# Fitting a minibinder to larval cuticle protein III/IV

How can a helical binder cover a β-sheet surface where greasy and aromatic side chains lie among hydroxyls and amides? Burying the hydrophobic groups is generally favorable, but a polar group that loses its water needs a new partner. This is the problem that larval cuticle protein III/IV of Drosophila miranda poses to an 87-residue minibinder. All structures here are computed models, and all binding outcomes are predicted from them rather than measured.

Target sequence: NENAEVKELVNEVNPDGFKTVVSLSDGSASQASGDVHGNIDGVFEWVSPEGVHVRVAYKADENGYQPSSDLLPVAPPIPEAILKSLAWIEAHPSKE

Starting binder: GLSDEEMAELFIEASFELADFVEEEAEKEGLSRFSASYVLALALQRLFILMKMGVDPEEALRKAKEEAREMIERLAREAREAKREND

Predicted complex (target, then binder):
Amino acid sequence: NENAEVKELVNEVNPDGFKTVVSLSDGSASQASGDVHGNIDGVFEWVSPEGVHVRVAYKADENGYQPSSDLLPVAPPIPEAILKSLAWIEAHPSKE
Amino acid sequence: GLSDEEMAELFIEASFELADFVEEEAEKEGLSRFSASYVLALALQRLFILMKMGVDPEEALRKAKEEAREMIERLAREAREAKREND
């Protein structure tokens, strides 16, 4: 059982922008910052079962929400693997 | 439970749906880009936390959507109240 617990959670909003930070007991973490124009830069991080650091970065702006995945340091290109896995999950529902 | 690889895949899928939902709801309520972006960041953070805590991805998404809608509605109500006071 690897359920995480929140260790730190900071969400601040100011006239100049906002900042969000969370860290979890299993080493998972996320942070994001935004400006007054509605642009966000953010990231979610954790460690895969193989010990590979998983990182999902995202931006949000006039063009919408734009996530990208980058498995470091050993993975092949992540976006293709993520898309293939999503298709697999839809084809193999886990509810039985 | 979910493997971390399955969790990443499901998180990204859910995050697209969550982002679409927040954008649509914020637009309906006329929120500023700044307010909508803050709601999105908080909703995504909530989704992440719930899934890492072991909440089923479908339930985590549903809960994140519910909380985002509540935030949007509250911000919209406060904006209407501020406008009335400006009269």
């Amino acid at each position: 059982n690897e359920n995480a617990e929140v260790k730190e959670l900071v969400n601040e909003v100011n006239p100049d922008g906002f900042k969000t930070v969370v860290s979890l007991s299993d080493g998972s973490a996320s942070q994001a910052s935004g400006d007054v124009h509605g642009n966000i830069d953010g990231v979610f991080e954790w460690v895969s079962p193989e010990g590979v650091h998983v990182r999902v970065a995202y931006k949000a702006d006039e063009n919408g929400y734009q996530p990208s995945s980058d498995l470091l340091p050993v993975a092949p290109p992540i976006p293709e693997a993520i898309l293939k896995s999503l298709a697999w999950i839809e084809a193999h529902p886990s509810k039985e | 439970g979910l493997s971390d690889e399955e969790m990443a895949e499901l998180f990204i899928e859910a995050s697209f749906e969550l982002a679409d939902f927040v954008e649509e709801e914020a637009e309906k309520e006329g929120l500023s880009r700044f307010s909508a972006s803050y709601v999105l960041a908080l909703a995504l953070q909530r989704l992440f936390i719930l899934m890492k805590m072991g909440v089923d991805p479908e339930e985590a998404l549903r809960k994140a959507k519910e909380e985002a809608r509540e935030m949007i509605e509250r911000l919209a109500r406060e904006a209407r109240e501020a406008k009335r006071e400006n009269d």

The binder meets the target through its first two helices. Mutations always refer to the binder, and each round is compared with the running best, initially the starting design.

## Round 1

What do p.Phe34Arg and p.Ser37Gly do in helix 2?

Result: The modelled interaction is about the same, so neither is kept. Phe34 lies against target Val13, Gly17, Phe18, Asp35 and Val36. Arginine retains Val36 and hydrogen-bonds to the backbone of target Asn14 and Pro15, while Gly37 loses serine's packing on target Gly38 and Ile40. The new bonds may offset the lost packing.

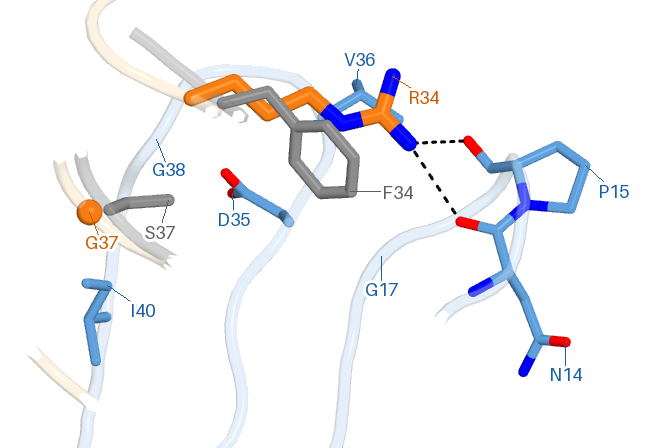
Mutations p.Phe34Arg and p.Ser37Gly, with old side chains gray, new ones orange and target residues, including Asn14, Pro15 and Ile40, blue. Here and below, any dashes link polar atoms that lie close in one sampled model; the text counts only contacts that most of the models share.

## Round 2

What if p.Phe34Arg is paired with p.Tyr38Asn instead?

Result: Predicted binding hardly moves, and the starting design stays. Arg34 again bonds to the target backbone. Asn38 keeps tyrosine's contact with target Phe18 but not Val13, suggesting that this patch can do without the two binder rings when polar contacts compensate.

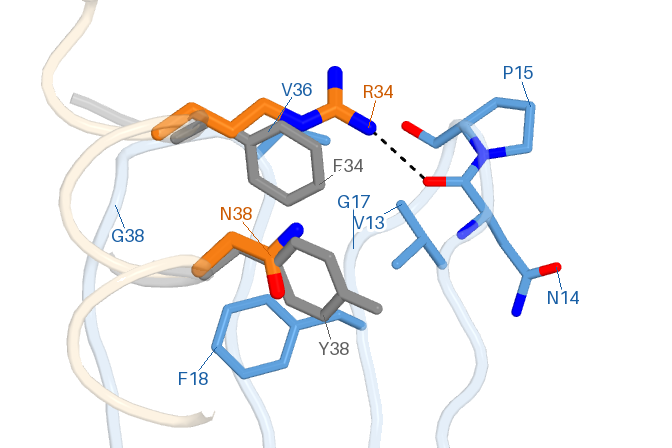
Mutations p.Phe34Arg and p.Tyr38Asn beside target Val13, Asn14, Pro15 and Phe18.

## Round 3

How do p.Glu13Tyr in helix 1 and p.Gln45Met in helix 2 fare?

Result: The modelled interaction holds level, and both are dropped. Binder position 13 switches from target Leu86 to Pro79. Met45 cannot make glutamine's hydrogen bond to target Asn11, but keeps Val22 and adds Leu9, plausibly an even trade of polar for hydrophobic contact.

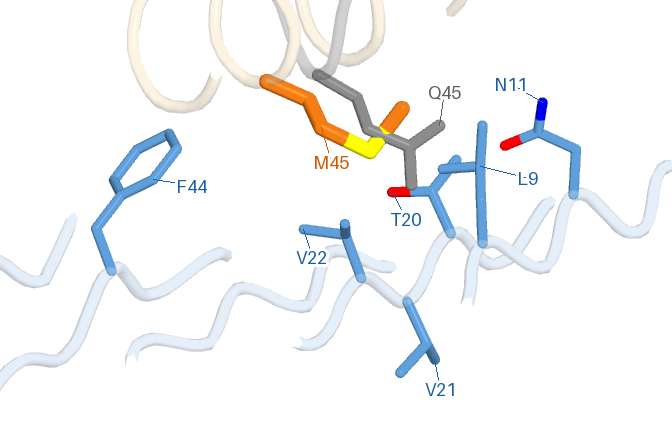
Mutation p.Gln45Met with target Leu9, Asn11 and Val22.

## Round 4

What follows from p.Phe11Glu in helix 1?

Result: The modelled interaction gets far weaker, and the mutation is rejected. Phe11 rests against target Phe44. The glutamate variant cannot be placed reliably, so its contacts are uncertain, but a carboxylate is probably a poor substitute for a ring on this hydrophobic surface.

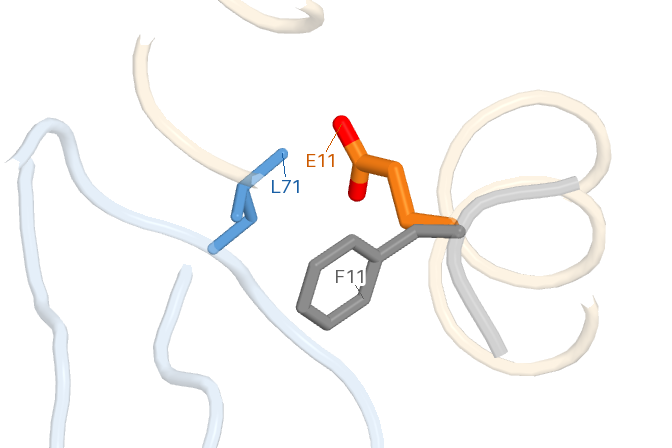
Mutation p.Phe11Glu with target Leu71, the old binder laid onto the new pose.

## Round 5

How does helix 2 respond to p.Gln45His and p.Met53Asn?

Result: The pair weakens the modelled interaction and is discarded. His45 hydrogen-bonds to target Thr20 and Ser30 instead of Asn11. Asn53 bonds to the backbone of target Ala4, which methionine only grazes. Meanwhile, binder Lys52 loses its backbone bond to that alanine, and binder Leu42 leaves target Asn11. These losses may outweigh the gains, though neither mutation can be blamed alone.

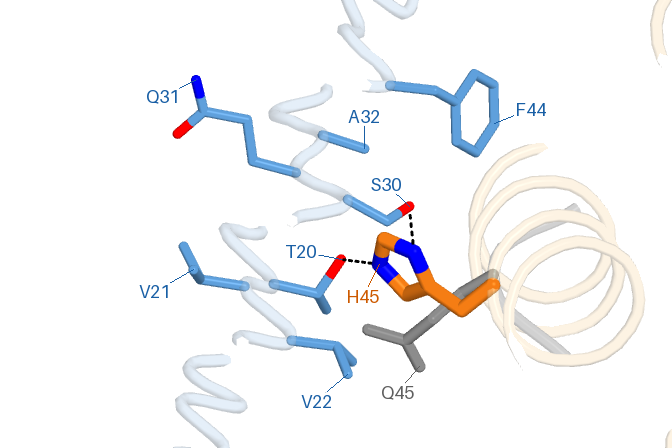
Mutation p.Gln45His among target Thr20, Val22, Ser30 and Gln31.

## Round 6

What comes of p.Asp4Ser in helix 1 with p.Tyr38Leu in helix 2?

Result: The modelled interaction gets stronger, giving a new running best. Asp4 sits against target Ser48 and Pro49, whereas serine only brushes that region. Leu38 preserves tyrosine's contacts with target Val13 and Phe18, and binder Ile12 gains target Leu72. These small differences do not clearly explain the gain.

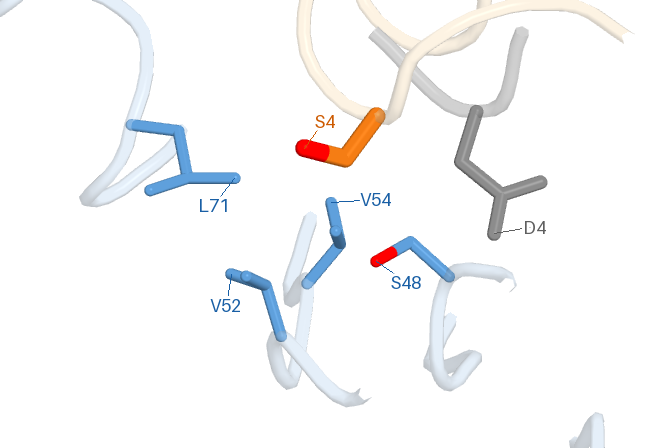
Mutation p.Asp4Ser near target Ser48, Val52, Val54 and Leu71, with the old binder superposed on the new pose.

## Round 7

Does p.Gly54Thr, in the loop after helix 2, make a difference?

Result: Predicted binding is essentially unchanged, so glycine stays. Gly54 skims target Asn3, and threonine finds no lasting partner. Elsewhere, binder Ser4 gains a hydrogen bond to the backbone of target Ser48 while binder Lys52 loses its bond to target Ala4, changes that may cancel.

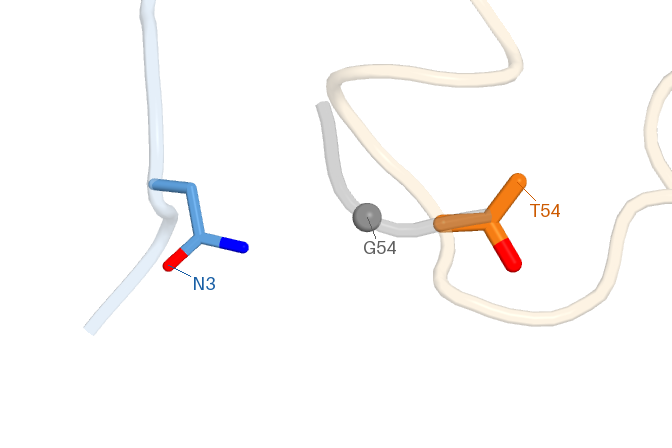
Mutation p.Gly54Thr with target Asn3.

## Round 8

What is the effect of p.Leu38Asn and p.Lys52Arg in helix 2?

Result: A slightly stronger modelled interaction carries both forward. Asn38 keeps target Phe18 and releases Val13. Like lysine, Arg52 forms a salt bridge with target Asp26, hydrogen-bonds to Ser28 and lies along Leu24 and Trp46, although the backbone bond to Ala4 goes. Its broad guanidinium group may suit this acidic, partly aromatic site, but the pairing leaves the credit unassigned.

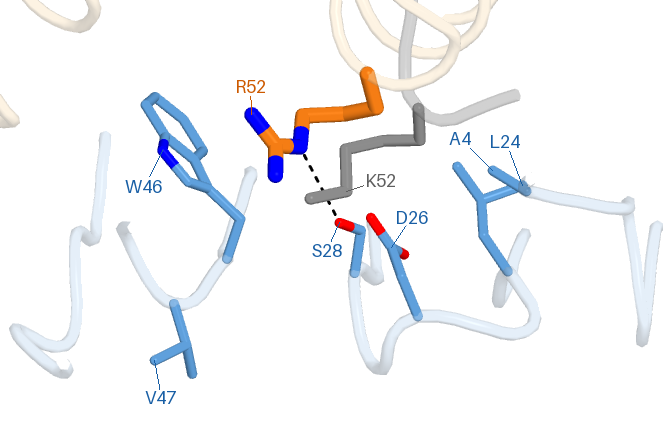
Mutation p.Lys52Arg beside target Leu24, Asp26, Ser28 and Trp46.

## Round 9

What happens when p.Glu9Tyr and p.Ser37Tyr add a ring to each interface helix?

Result: The modelled interaction weakens, and the running best stands. Binder position 9 moves from target Leu72 to Pro73. Tyr37 keeps target Ile40, leaves Gly38 and reaches Ala60 and Asp61, while binder Phe34 loses target Val13, Gly17 and Phe18. Bulk at position 37 may pry its neighbor off the sheet.

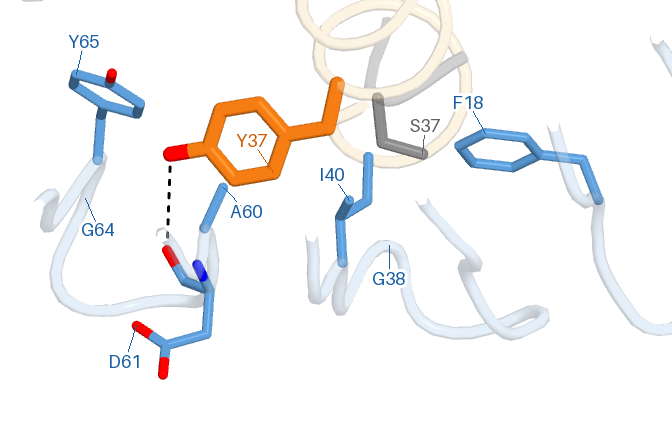
Mutation p.Ser37Tyr with target Phe18, Ile40, Ala60 and Asp61.

## Round 10

How do p.Leu42Asn and p.Gln45Asp play out in the middle of helix 2?

Result: Together they strengthen the modelled interaction, and both are kept. Asn42 touches target Asn11, as leucine does. Asp45 retains target Val22 and adds hydrogen bonds to Thr20 and Ser30, whose hydroxyls are natural donors for a carboxylate. Binder Asn38 also gains a bond to target Asn11. The benefit may lie in the whole network, since His45 reaches the same hydroxyls in round 5 without a predicted gain.

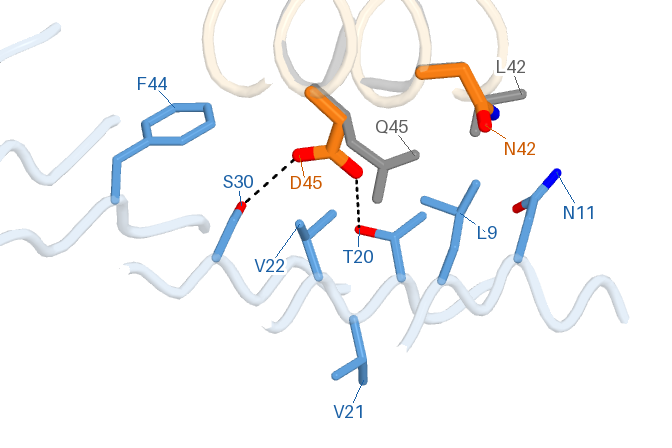
Mutations p.Gln45Asp and p.Leu42Asn facing target Asn11, Thr20, Val22 and Ser30.

## Round 11

What do p.Ala8Phe in helix 1 and p.Phe34Tyr in helix 2 bring?

Result: The modelled interaction stays about level, and neither is adopted. Phe8 meets target Trp46, Val56, Ser69 and Leu71, where alanine makes little contact. Tyr34 keeps phenylalanine's partners and bonds to the backbone of target Asn14, Gly17 and Phe18. Possible offsets are that binder Phe11 loses target Val56 and binder Glu5 approaches the like-charged target Glu90.

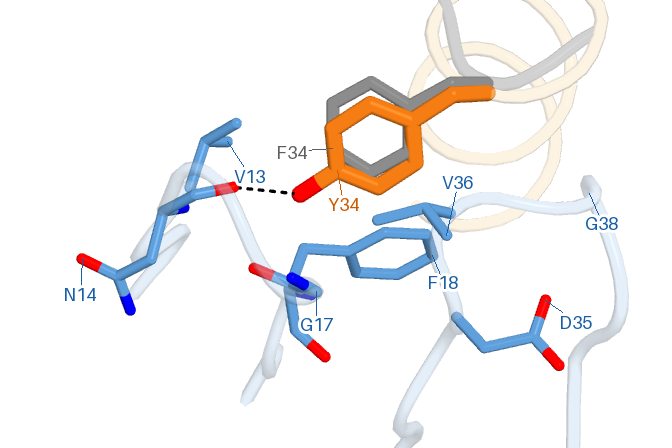
Mutation p.Phe34Tyr against target Asn14, Gly17, Phe18 and Val36.

## Round 12

What follows from two charge reversals, p.Glu9Arg and p.Glu70Arg?

Result: The modelled interaction gets slightly stronger, and both join the running best. Arg9 in helix 1 keeps glutamate's contact with target Leu72 and adds Pro76. Position 70 in helix 3 has no stable target contact before or after. Because the target is acidic overall, a less negative binder may help.

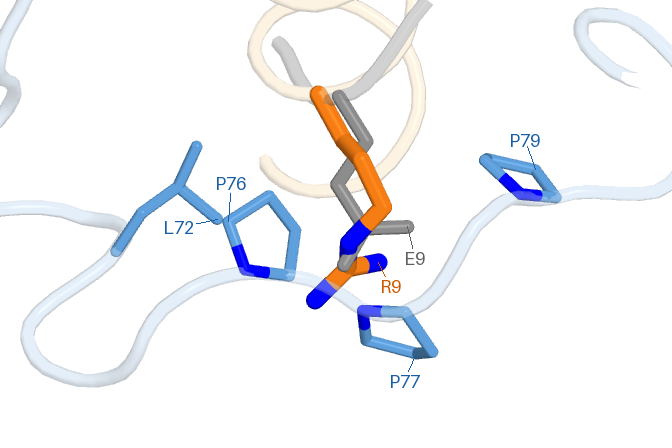
Mutation p.Glu9Arg near target Leu72 and Pro76, with the old binder overlaid on the new pose.

## Round 13

How do p.Phe48Glu and p.Arg52Trp affect the far end of helix 2?

Result: A far weaker modelled interaction rules the pair out. Phe48 spans target Ser28, Ala29, Ser30, Phe44 and Trp46. Glutamate keeps the aromatic contacts and bonds to target Ser30, which loses its bond to binder Asp45. Trp52 makes new contacts but forfeits the salt bridge with target Asp26. Burying a charge and removing an ion pair could both contribute.

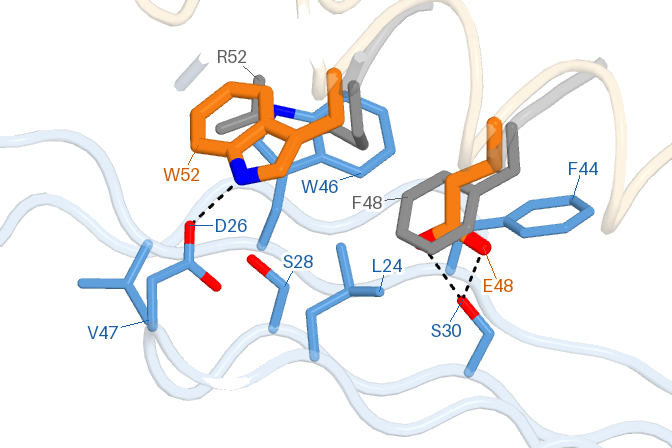
Mutations p.Arg52Trp and p.Phe48Glu with target Asp26, Ser30, Phe44 and Trp46.

## Round 14

What about p.Phe34Ser in helix 2 with p.Arg62Lys in helix 3?

Result: Predicted binding is much the same, so nothing is carried forward. Of phenylalanine's target partners, Ser34 retains only Val36, and neither residue at binder position 62 holds a target contact. As in rounds 1 and 2, the ring seems dispensable despite its broad footprint.

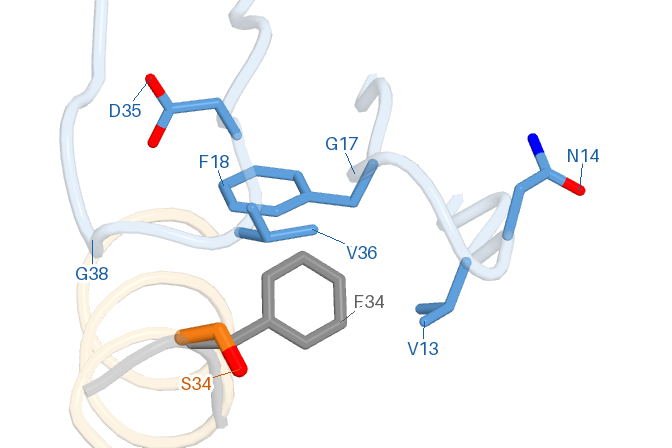
Mutation p.Phe34Ser beside target Val13, Phe18 and Val36.

## Round 15

Where do p.Phe16Leu in helix 1 and p.Asn38Gly in helix 2 lead?

Result: The modelled interaction gets weaker, and both are set aside. Leu16 still touches target Tyr65 and Pro67, though without an aromatic face. Gly38 loses the hydrogen bond to target Asn11 and most contact with Phe18, and binder Asn42 also parts from target Asn11. A disrupted polar network is a plausible cause, as are glycine's low helix propensity and the missing ring.

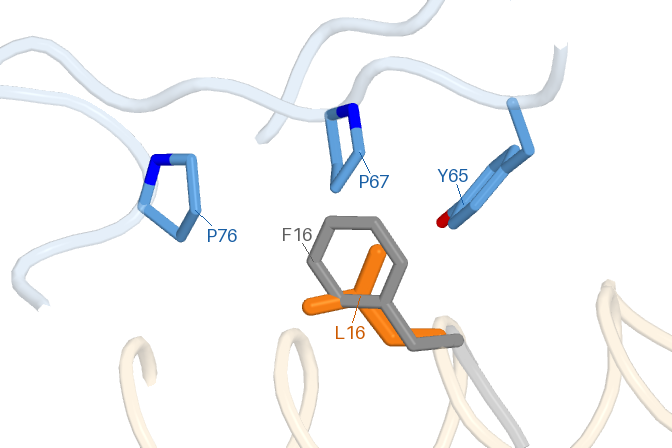
Mutation p.Phe16Leu with target Tyr65 and Pro67.

## Round 16

What does p.Met53Gln do alone at the end of helix 2?

Result: It makes the modelled interaction slightly stronger and is retained. Methionine simply rests on target Ala4, whereas glutamine's amide hydrogen-bonds to that residue's backbone. Binder Arg52 also settles against target Ser28. The bond probably helps modestly; Asn53 makes a similar one in round 5, where other changes may mask it.

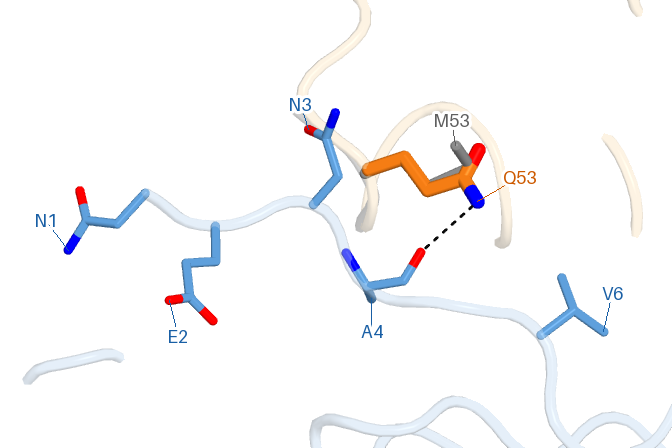
Mutation p.Met53Gln near target Asn3, Ala4 and Val6.

## Round 17

What happens when p.Arg9Glu and p.Gln53Met restore two starting residues?

Result: The modelled interaction weakens, so Arg9 and Gln53 stay. Glu9 keeps target Leu72 and adds Ile78 and Leu86, but returns negative charge to the binder. Met53 loses the bond to target Ala4. Round 16 suggests that this loss explains part of the decline, and charge may add to it.

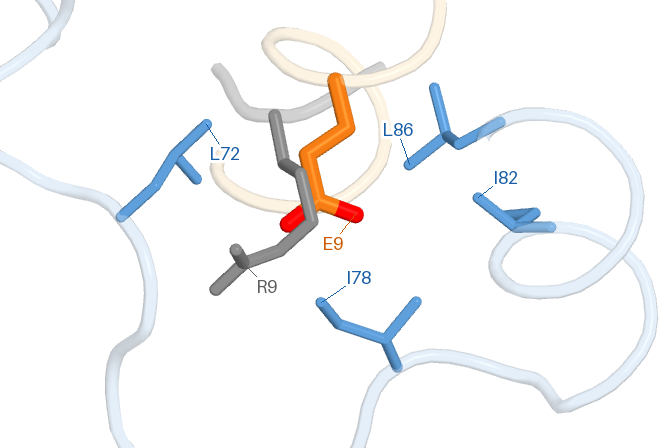
Mutation p.Arg9Glu among target Leu72, Ile78, Ile82 and Leu86.

## Round 18

How do p.Ser15Tyr in helix 1 and p.Phe34Trp in helix 2 turn out?

Result: The modelled interaction becomes far weaker, and neither is kept. Tyr15 touches target Tyr58 and Tyr65 but lacks serine's hydrogen bond to the latter. Trp34 keeps most of phenylalanine's contacts. The binder shifts, its Phe11 leaving target Val56 and its Ile12 leaving target Pro67. Given the tolerance at position 34, crowding at 15 is the likelier cause, though it is not tested alone.

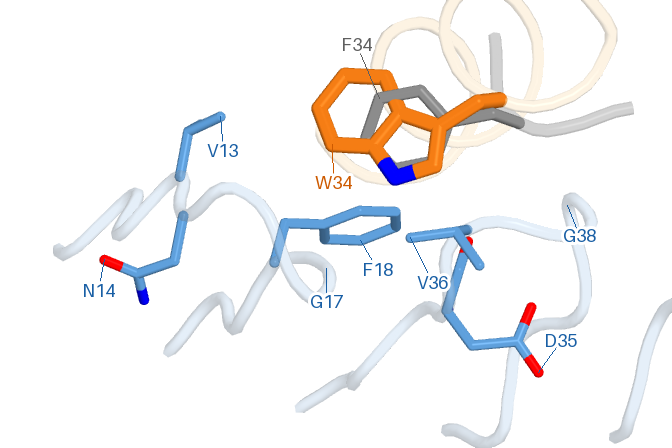
Mutation p.Phe34Trp with target Val13, Phe18, Asp35 and Val36.

## What this target wants from a binder

The best design overall comes from round 16, with a modelled interaction far stronger than the start's. Relative to the start, it carries p.Asp4Ser, p.Glu9Arg, p.Tyr38Asn, p.Leu42Asn, p.Gln45Asp, p.Lys52Arg, p.Met53Gln and p.Glu70Arg.

Final binder: GLSSEEMARLFIEASFELADFVEEEAEKEGLSRFSASNVLANALDRLFILMRQGVDPEEALRKAKEEARRMIERLAREAREAKREND

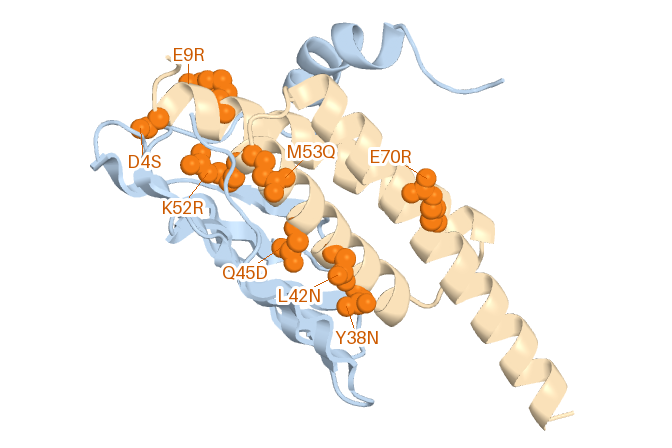
The final complex, with the target pale blue, the binder pale orange and side chains that differ from the start as orange spheres.

The predictions favor a hydrophobic center, with binder Phe11, Leu44 and Phe48 around target Phe44, and binder Phe16 and a small Ser15 against target Tyr65. Alongside it, they favor matched polar groups: binder Asn38 and Asn42 for target Asn11, binder Asp45 for target Thr20 and Ser30, a cation at binder position 52 for target Asp26, and binder Gln53 for the backbone of target Ala4. Binder position 34 accepts varied side chains, and less negative charge overall may help.

The predictions argue against carboxylates at binder positions 11 and 48, large rings at 15, 37 and 52, and glycine at 38. Of these warnings, only the one at position 11 rests on a lone mutation; the others are inferred from pairs.